# Reshaping a minibinder against MraZ

An arginine on a loop of the transcriptional regulator MraZ marks this binding site: the starting 64-residue minibinder meets its side chain with salt bridges and its backbone with hydrogen bonds. Nearby, the binder's first helix lies along a hydrophobic patch bordered by charges.

Target: MFIGEYRFSMDAKGRVSIPTKFREELGEVFYITKGFDTCLFVYSAGEWERFMQKLDAARLSSKDSRKIQRFFLAASTECSIDKQGRVLLSAPQREYAGIEKDVVIIGVSNRLEIWAEDAWRSYVENEETDISGLADRMEDLEL

Starting binder: SEEEDLKIAFIRIALIVEIDTAIYFYENSGYPDKKLIKVLKKMDKLLIKEDNEEFKEVLKAILS

The two are predicted to dock like this:
């Protein structure tokens, strides 16, 4: 199971380090694709197969199915970690996620997520603002 | 519209993916919750079998 938050810098060739503790579970071959929140998803081979099975099984119109498959599959890369513990991000993947240099890699149960540092910071700040607003409304309830 | 239908289809896929992530978490945690896992698996099956229109009807019922 993947857990934790780690910070790295992408090199000039578009490579990022994978946390050492994640490498065994990720395996020799793994997959990177688009995520839902302008991040990248990283799946082990087994979890990638499960993800693909769910996309295939979902009751979608033929038109929606084609568009969703193009969104994920066209952006997907089959990857392996190099001897320095790094993986190449494709130019389309970097563009989608807004990755230029600083990245945050998080473990999310069955997958990793790769975020641009500023995108992750904005996501966390926006979530904190939402939680603060909720806390204010809960104080008004006076239980 | 076609754009709204595609957005709903993406939301359904996102929910299926996130429920699978939660199932994986509870199955592989040091403190698994069998009752919660069963509920999550039932929700996952329902989301896979529903189309866009059935999903919209479920949302309306929840919000009412």
């Amino acid at each position: 199971m993947f857990i934790g938050e780690y910070r790295f810098s992408m090199d000039a060739k578009g490579r990022v380090s994978i946390p050492t503790k994640f490498r065994e579970e990720l395996g020799e071959v793994f997959y990177i694709t688009k995520g839902f929140d302008t991040c990248l998803f990283v799946y082990s081979a087994g979890e990638w197969e499960r993800f693909m099975q769910k996309l295939d099984a979902a009751r979608l119109s033929s038109k929606d199915s084609r568009k969703i498959q193009r969104f994920f599959l066209a952006a997907s890369t089959e990857c392996s970690i190099d001897k320095q513990g790094r993986v190449l991000l494709s130019a389309p993947q970097r563009e989608y996620a807004g990755i230029e240099k600083d990245v945050v890699i998080i473990g999310v149960s069955n997958r990793l997520e790769i975020w641009a540092e500023d995108a992750w910071r904005s996501y966390v700040e926006n979530e904190e603002t939402d939680i603060s607003g909720l806390a204010d409304r809960m104080e008004d309830l006076e239980l | 519209s076609e754009e709204e239908d595609l957005k709903i289809a993406f939301i359904r896929i996102a929910l299926i993916v996130e429920i699978d992530t939660a199932i994986y978490f509870y199955e592989n945690s040091g403190y698994p919750d069998k009752k919660l896992i069963k509920v999550l698996k039932k929700m996952d099956k329902l989301l896979i079998k529903e189309d866009n229109e059935e999903f919209k009807e479920v949302l309306k019922a929840i919000l009412s």

All structures and binding outcomes here are computed, not measured. Each mutant is built on the current lead, the best design so far, and its swaps are kept only if it does better.

## E2Q+F10L

In the starting design, E2Q+F10L seems highly unfavorable to predicted binding. Binder F10 packs against target I68, F71 and F72, whereas leucine reaches only I68. Glutamine at position 2 also gives up the salt bridge to target K63. Either loss could be responsible.

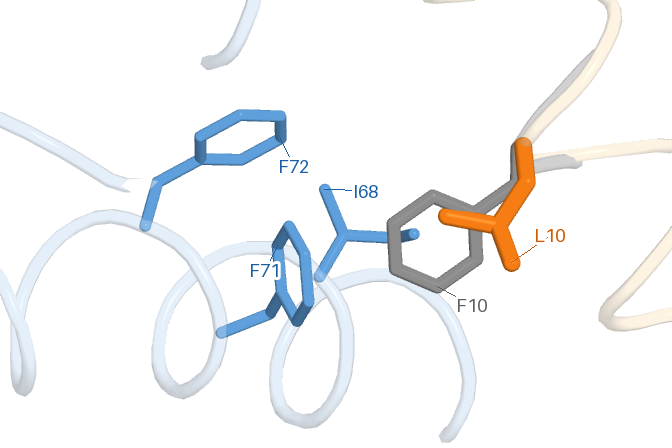
F10L beside target I68, F71 and F72, with the old side chain gray, the new one orange and target residues blue. Each close-up shows one of several predicted models, with close polar atoms joined by dashes; the text counts only contacts that most of the models share.

## A14W+D20E

Carrying A14W+D20E, the binder is predicted to bind worse than the current lead. Tryptophan keeps target F36 and adds L134, while E20 still pairs with target K54. However, binder R12 and D51 let go of the loop arginine, R59, which may outweigh the added packing.

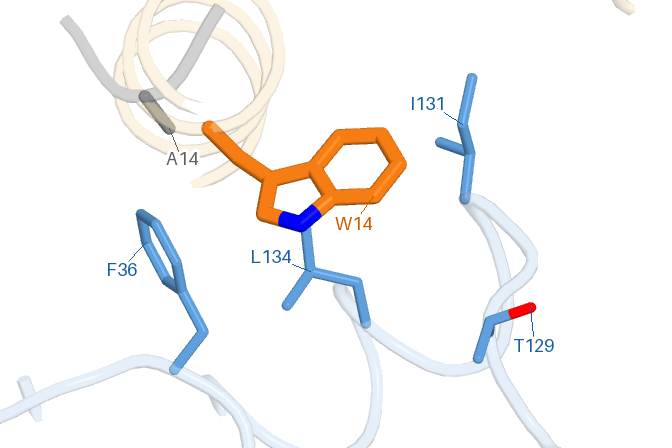
A14W among target F36, T129, I131 and L134.

## A9I+A14K

Against the current lead, A9I+A14K is computed to be worse. Isoleucine adds target I68 to its contact with D64, and lysine stays against target F36. Farther away, binder D51 and E54 lose their salt bridges to target R59, a possible cause.

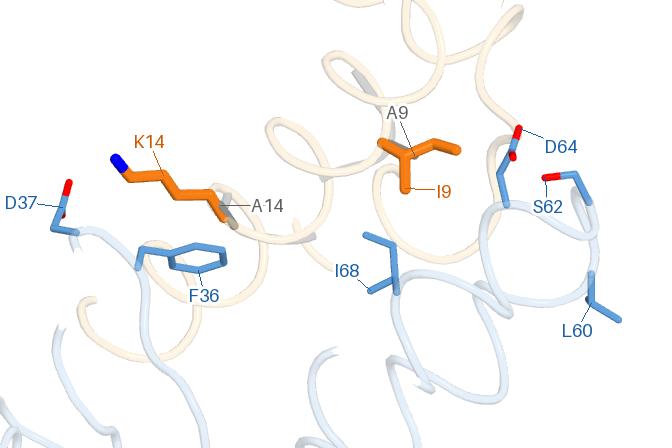
A9I+A14K near target F36, D37, D64 and I68.

## T21A+Y24K

When T21A+Y24K enters the current lead, predicted binding is essentially unchanged. Alanine keeps the backbone hydrogen bond to target S109 but loses threonine's contacts with V108, N110 and R111. Lysine forms salt bridges with target E25 and E47, acids the tyrosine already touched, which may compensate.

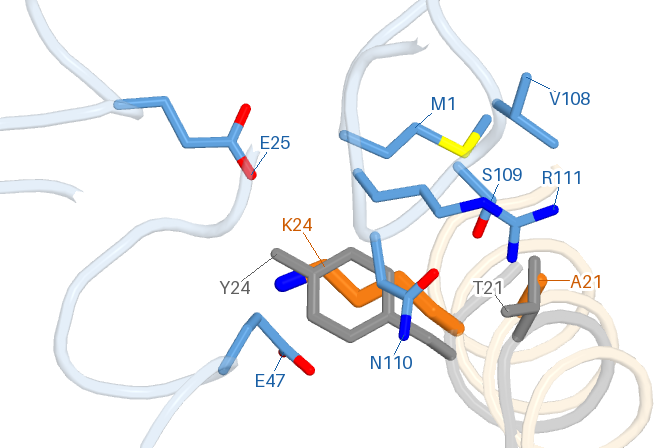
T21A+Y24K near target E25, E47, S109 and N110.

## D20N+Y24L

D20N+Y24L yields a binder expected to be far looser than the current lead. No reliable pose emerges, so the new contacts are unknown. Chemically, the swaps remove the charge that pairs with target K54 and the hydroxyl suited to target E25.

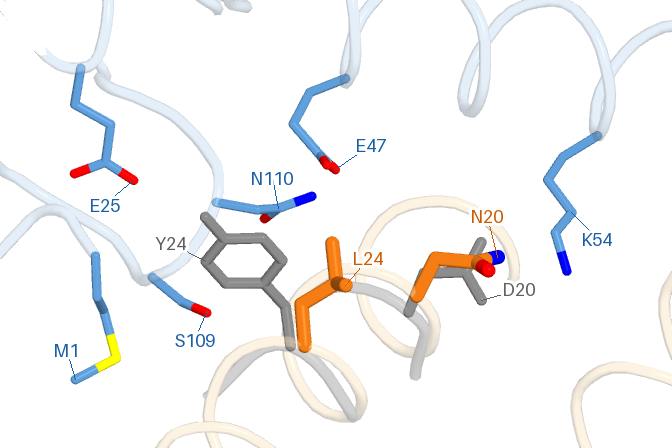
D20N+Y24L laid onto the earlier design's pose, near target E25, E47 and K54.

## I16L+E54Y

I16L+E54Y has little effect on modelled binding. Leucine leaves target K54 and only grazes A58, while tyrosine, on the third helix, drops the salt bridge to target R59. That bridge seems dispensable, perhaps because binder D51 still pairs with the arginine.

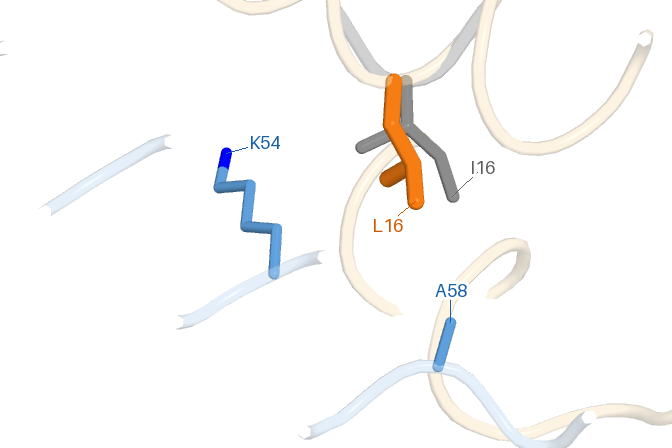
I16L beside target K54 and A58.

## A9F+S29N

In the current lead, A9F+S29N appears very damaging to predicted binding. Position 9 trades target D64 for L60 and I68, and the loop asparagine settles against target M1. Salt bridges to target K63 and R59 disappear, suggesting that the bulky ring may disturb how the binder sits.

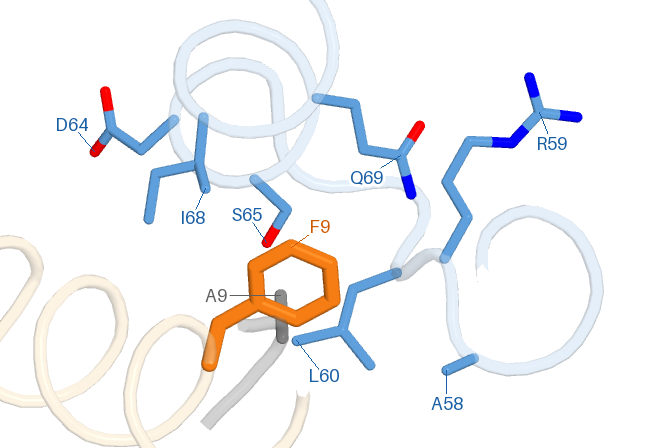
A9F near target R59, L60, D64 and I68.

## R12I+E18K

With R12I+E18K, the binder is expected to bind less well than the current lead. Binder R12 hydrogen-bonds to the backbone of target R59, and E18 pairs with target R111. Neither replacement holds a steady contact, and binder I48 and D51 also release the loop arginine.

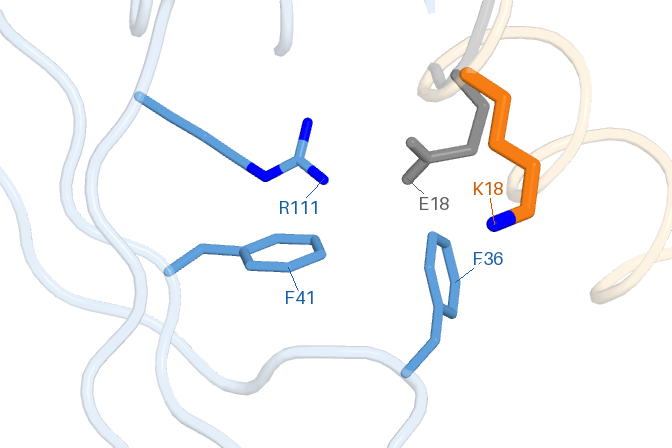
E18K near target F36, F41 and R111.

## F10N+E18K

Compared with the current lead, F10N+E18K comes out worse in the prediction. Small, polar asparagine abandons target F71 and F72 and only brushes I68. The charge reversal again removes the bridge to target R111, so the blame cannot be divided.

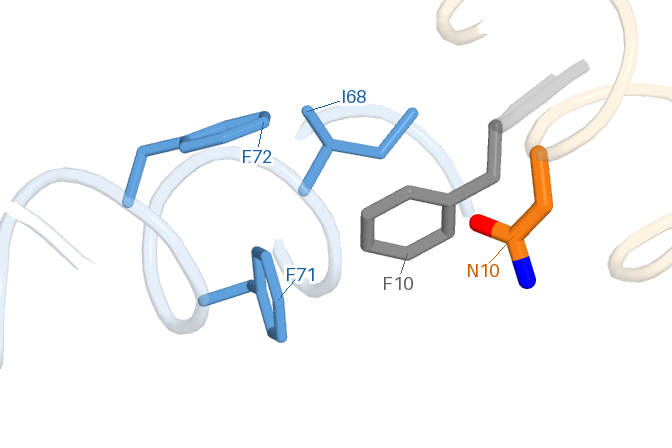
F10N facing target I68, F71 and F72.

## N28K+D44E

When N28K+D44E is introduced, predicted binding improves, and this mutant becomes the current lead. K28 rests on target M1 as asparagine did, and the longer acid on the second helix keeps the bridge to target K54. Binder E4 gains packing and a hydrogen bond to the backbone of target E142, despite their like charges. These contacts do not clearly explain the gain.

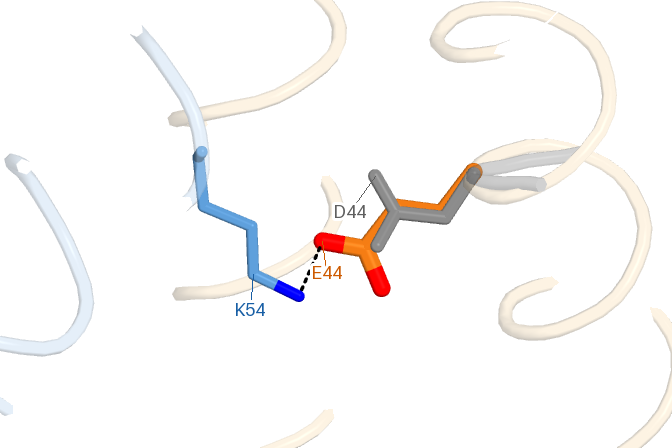
D44E beside target K54.

## I16M+S29N

I16M+S29N weakens computed binding. Methionine lies against target K54 as isoleucine did, and asparagine just grazes target M1. Binder E4 loses target E142, but the local contacts offer little explanation.

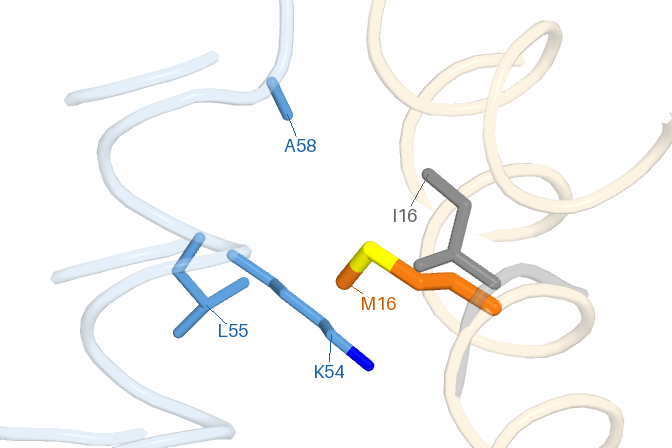
I16M near target K54, L55 and A58.

## E4R+I16T

Placed in the current lead, E4R+I16T seems strongly unfavorable to predicted binding. Arginine might look a better partner than glutamate for target E142, while threonine offers target K54 less hydrophobic surface than isoleucine. With no trustworthy pose, neither idea can be checked.

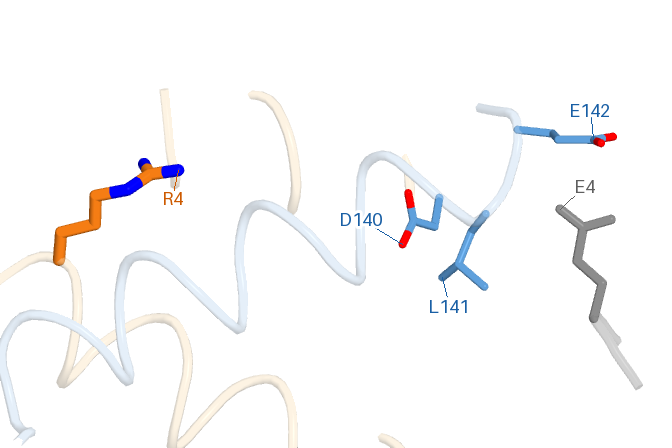
E4R laid onto the earlier design's pose, near target D140, L141 and E142.

## L6N+A14V

Carrying L6N+A14V, the binder is predicted to bind far worse than the current lead. Leucine's packing against target D64 and K67 fades to glancing contact, while valine stays on target F36. The pose shifts, breaking the bridge to target K63 and bringing binder D5 near target D64, where the acids probably repel.

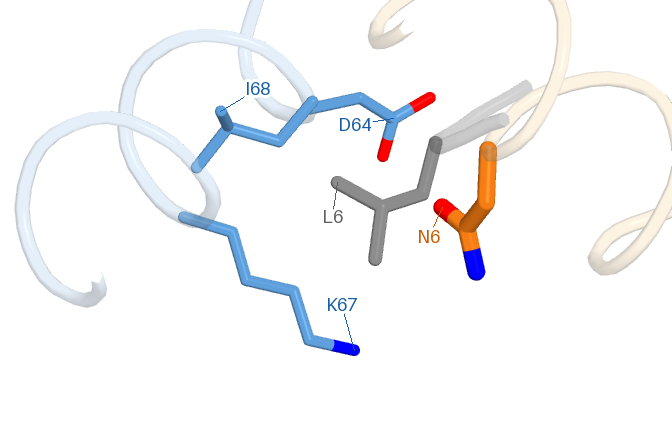
L6N beside target D64, K67 and I68.

## I48L+E50M

Against the current lead, I48L+E50M is computed to be better, and both swaps carry forward. Leucine, on the second helix, keeps target A57 and the backbone hydrogen bond with R59, and adds A58. Loop residue 50 only skims target R59 before and after, but binder K49 regains a hydrogen bond to it. A snugger fit along this target loop may explain the gain.

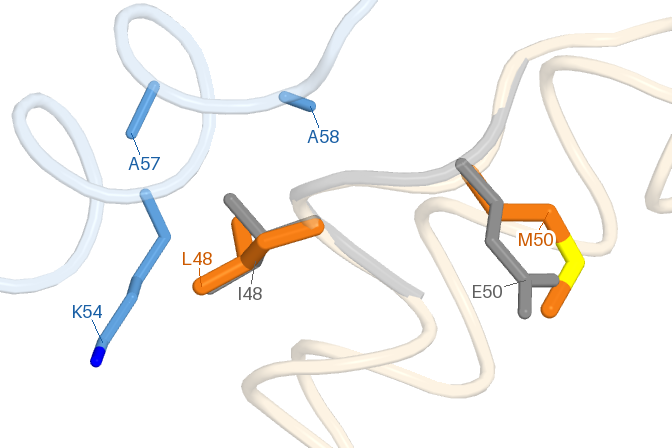
I48L+E50M with target K54, A57 and A58.

## L6P+Y24F

When L6P+Y24F enters the current lead, modelled binding weakens. Proline keeps target K67 but loses D64 and I68, and it tends to disrupt helices. Phenylalanine preserves tyrosine's packing but lacks the hydroxyl that bonds to target E25. Both could contribute.

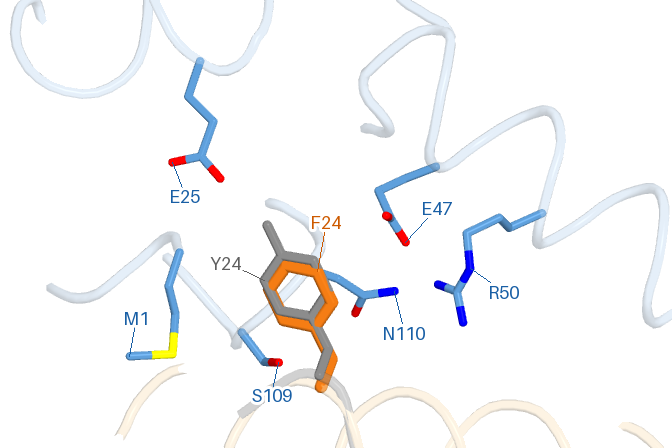
Y24F among target M1, E25, E47 and N110.

## E2D+F10M

E2D+F10M gives a binder expected to be tighter than the current lead, which it replaces. Aspartate keeps the bridge to target K63 and now packs against it too. Methionine retains target I68, F71 and F72 and adds F36 and L143, while binder I11 picks up target A135 and M138. A long, flexible side chain may suit this patch, though neither swap is tested alone.

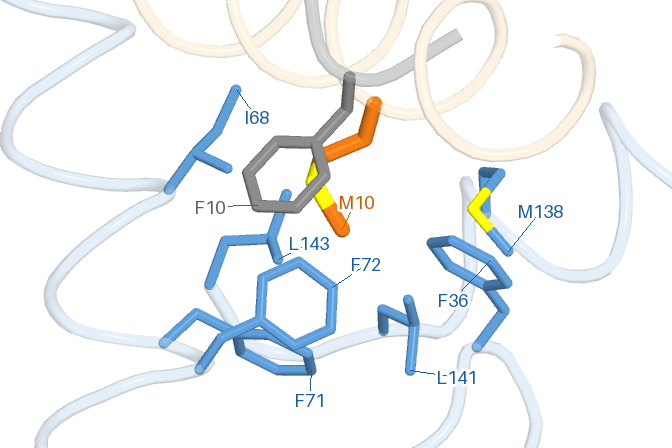
F10M among target F36, I68, F71, F72 and L143.

## R12Q+Y24N

R12Q+Y24N sharply weakens predicted binding. Glutamine loses arginine's hydrogen bond to the backbone of target R59. Asparagine keeps target N110 but gives up tyrosine's contacts with M1, E25, E47 and S109. Both side chains seem too short for their old partners.

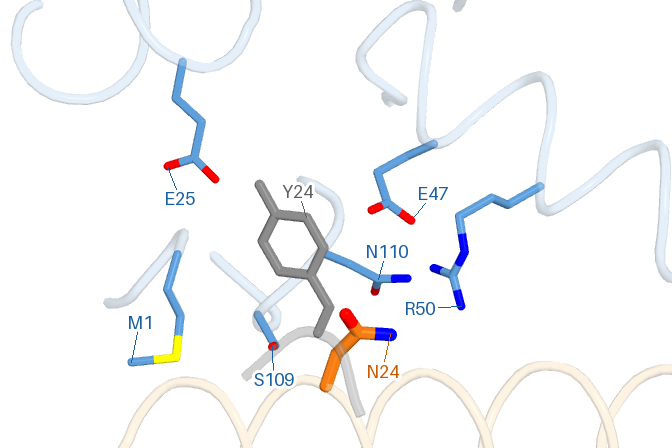
Y24N near target M1, E25, E47 and N110.

## L6A+I62M

In the current lead, L6A+I62M seems inconsequential for predicted binding. Alanine only grazes target D64, K67 and L143, where leucine packed, and methionine preserves the third helix's contact with target I131. Alanine favors helices more than asparagine or proline does, so helix stability may matter more than bulk at position 6.

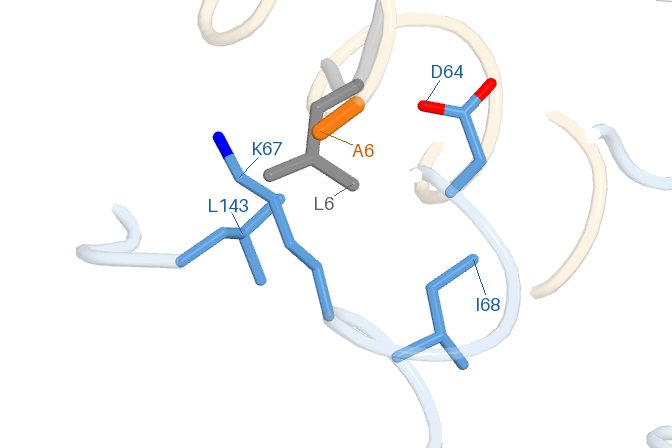
L6A near target D64, K67, I68 and L143.

## A14K+Y31K

Carrying A14K+Y31K, the binder is predicted to bind like the current lead. K14 keeps target F36 and exchanges packing against L134 for a salt bridge with D37, perhaps an even trade. Binder loop position 31 makes no steady contact either way.

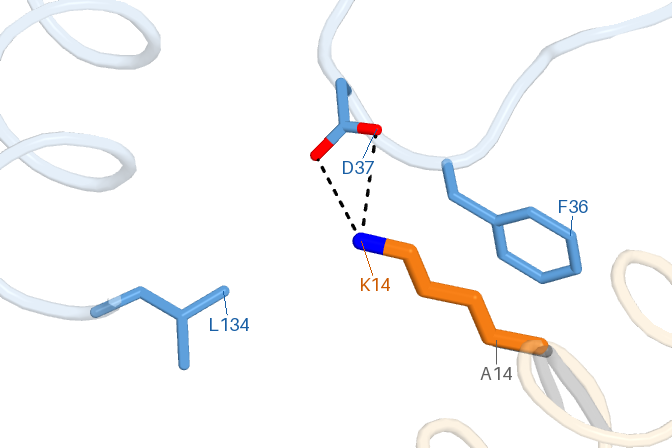
A14K beside target F36, D37 and L134.

## What MraZ wants from a binder

The best design carries E2D+F10M+N28K+D44E+I48L+E50M. It is predicted to bind far better than the start, with a confidently modelled interface.

Final binder: SDEEDLKIAMIRIALIVEIDTAIYFYEKSGYPDKKLIKVLKKMEKLLLKMDNEEFKEVLKAILS

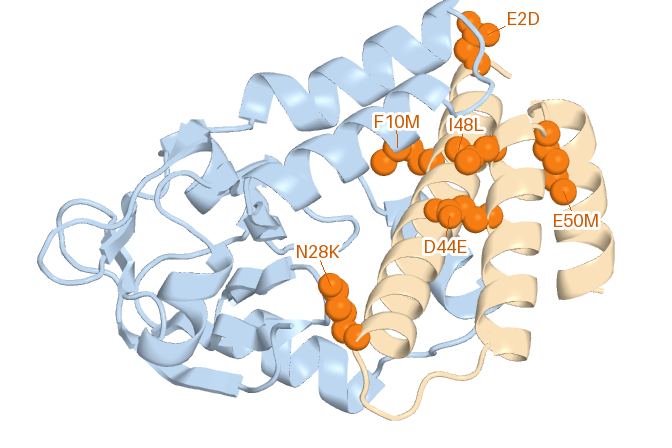
The final complex, with the target pale blue, the binder pale orange and side chains that differ from the start as orange spheres.

The predictions favor a hydrophobic face on the first helix, built from binder positions 10, 11, 13, 14 and 17. Position 10 does best with a side chain spanning target I68, F71 and F72: methionine or phenylalanine, rather than leucine or asparagine. Position 9 appears best kept small, and position 6 compatible with a helix.

Around that face, the favored designs match charges, with acids at binder positions 2 for target K63, 18 for R111, and 20 and 44 for K54. Position 24 seems to need a long side chain with a polar tip that reaches target E25, such as tyrosine or lysine.

The predictions also favor holding the target's R59 loop through binder R12, L48 and D51. Because the swaps come in pairs, these preferences are inferences, but they argue against reversing the charge at position 18 or adding bulk at the expense of the grip on that loop.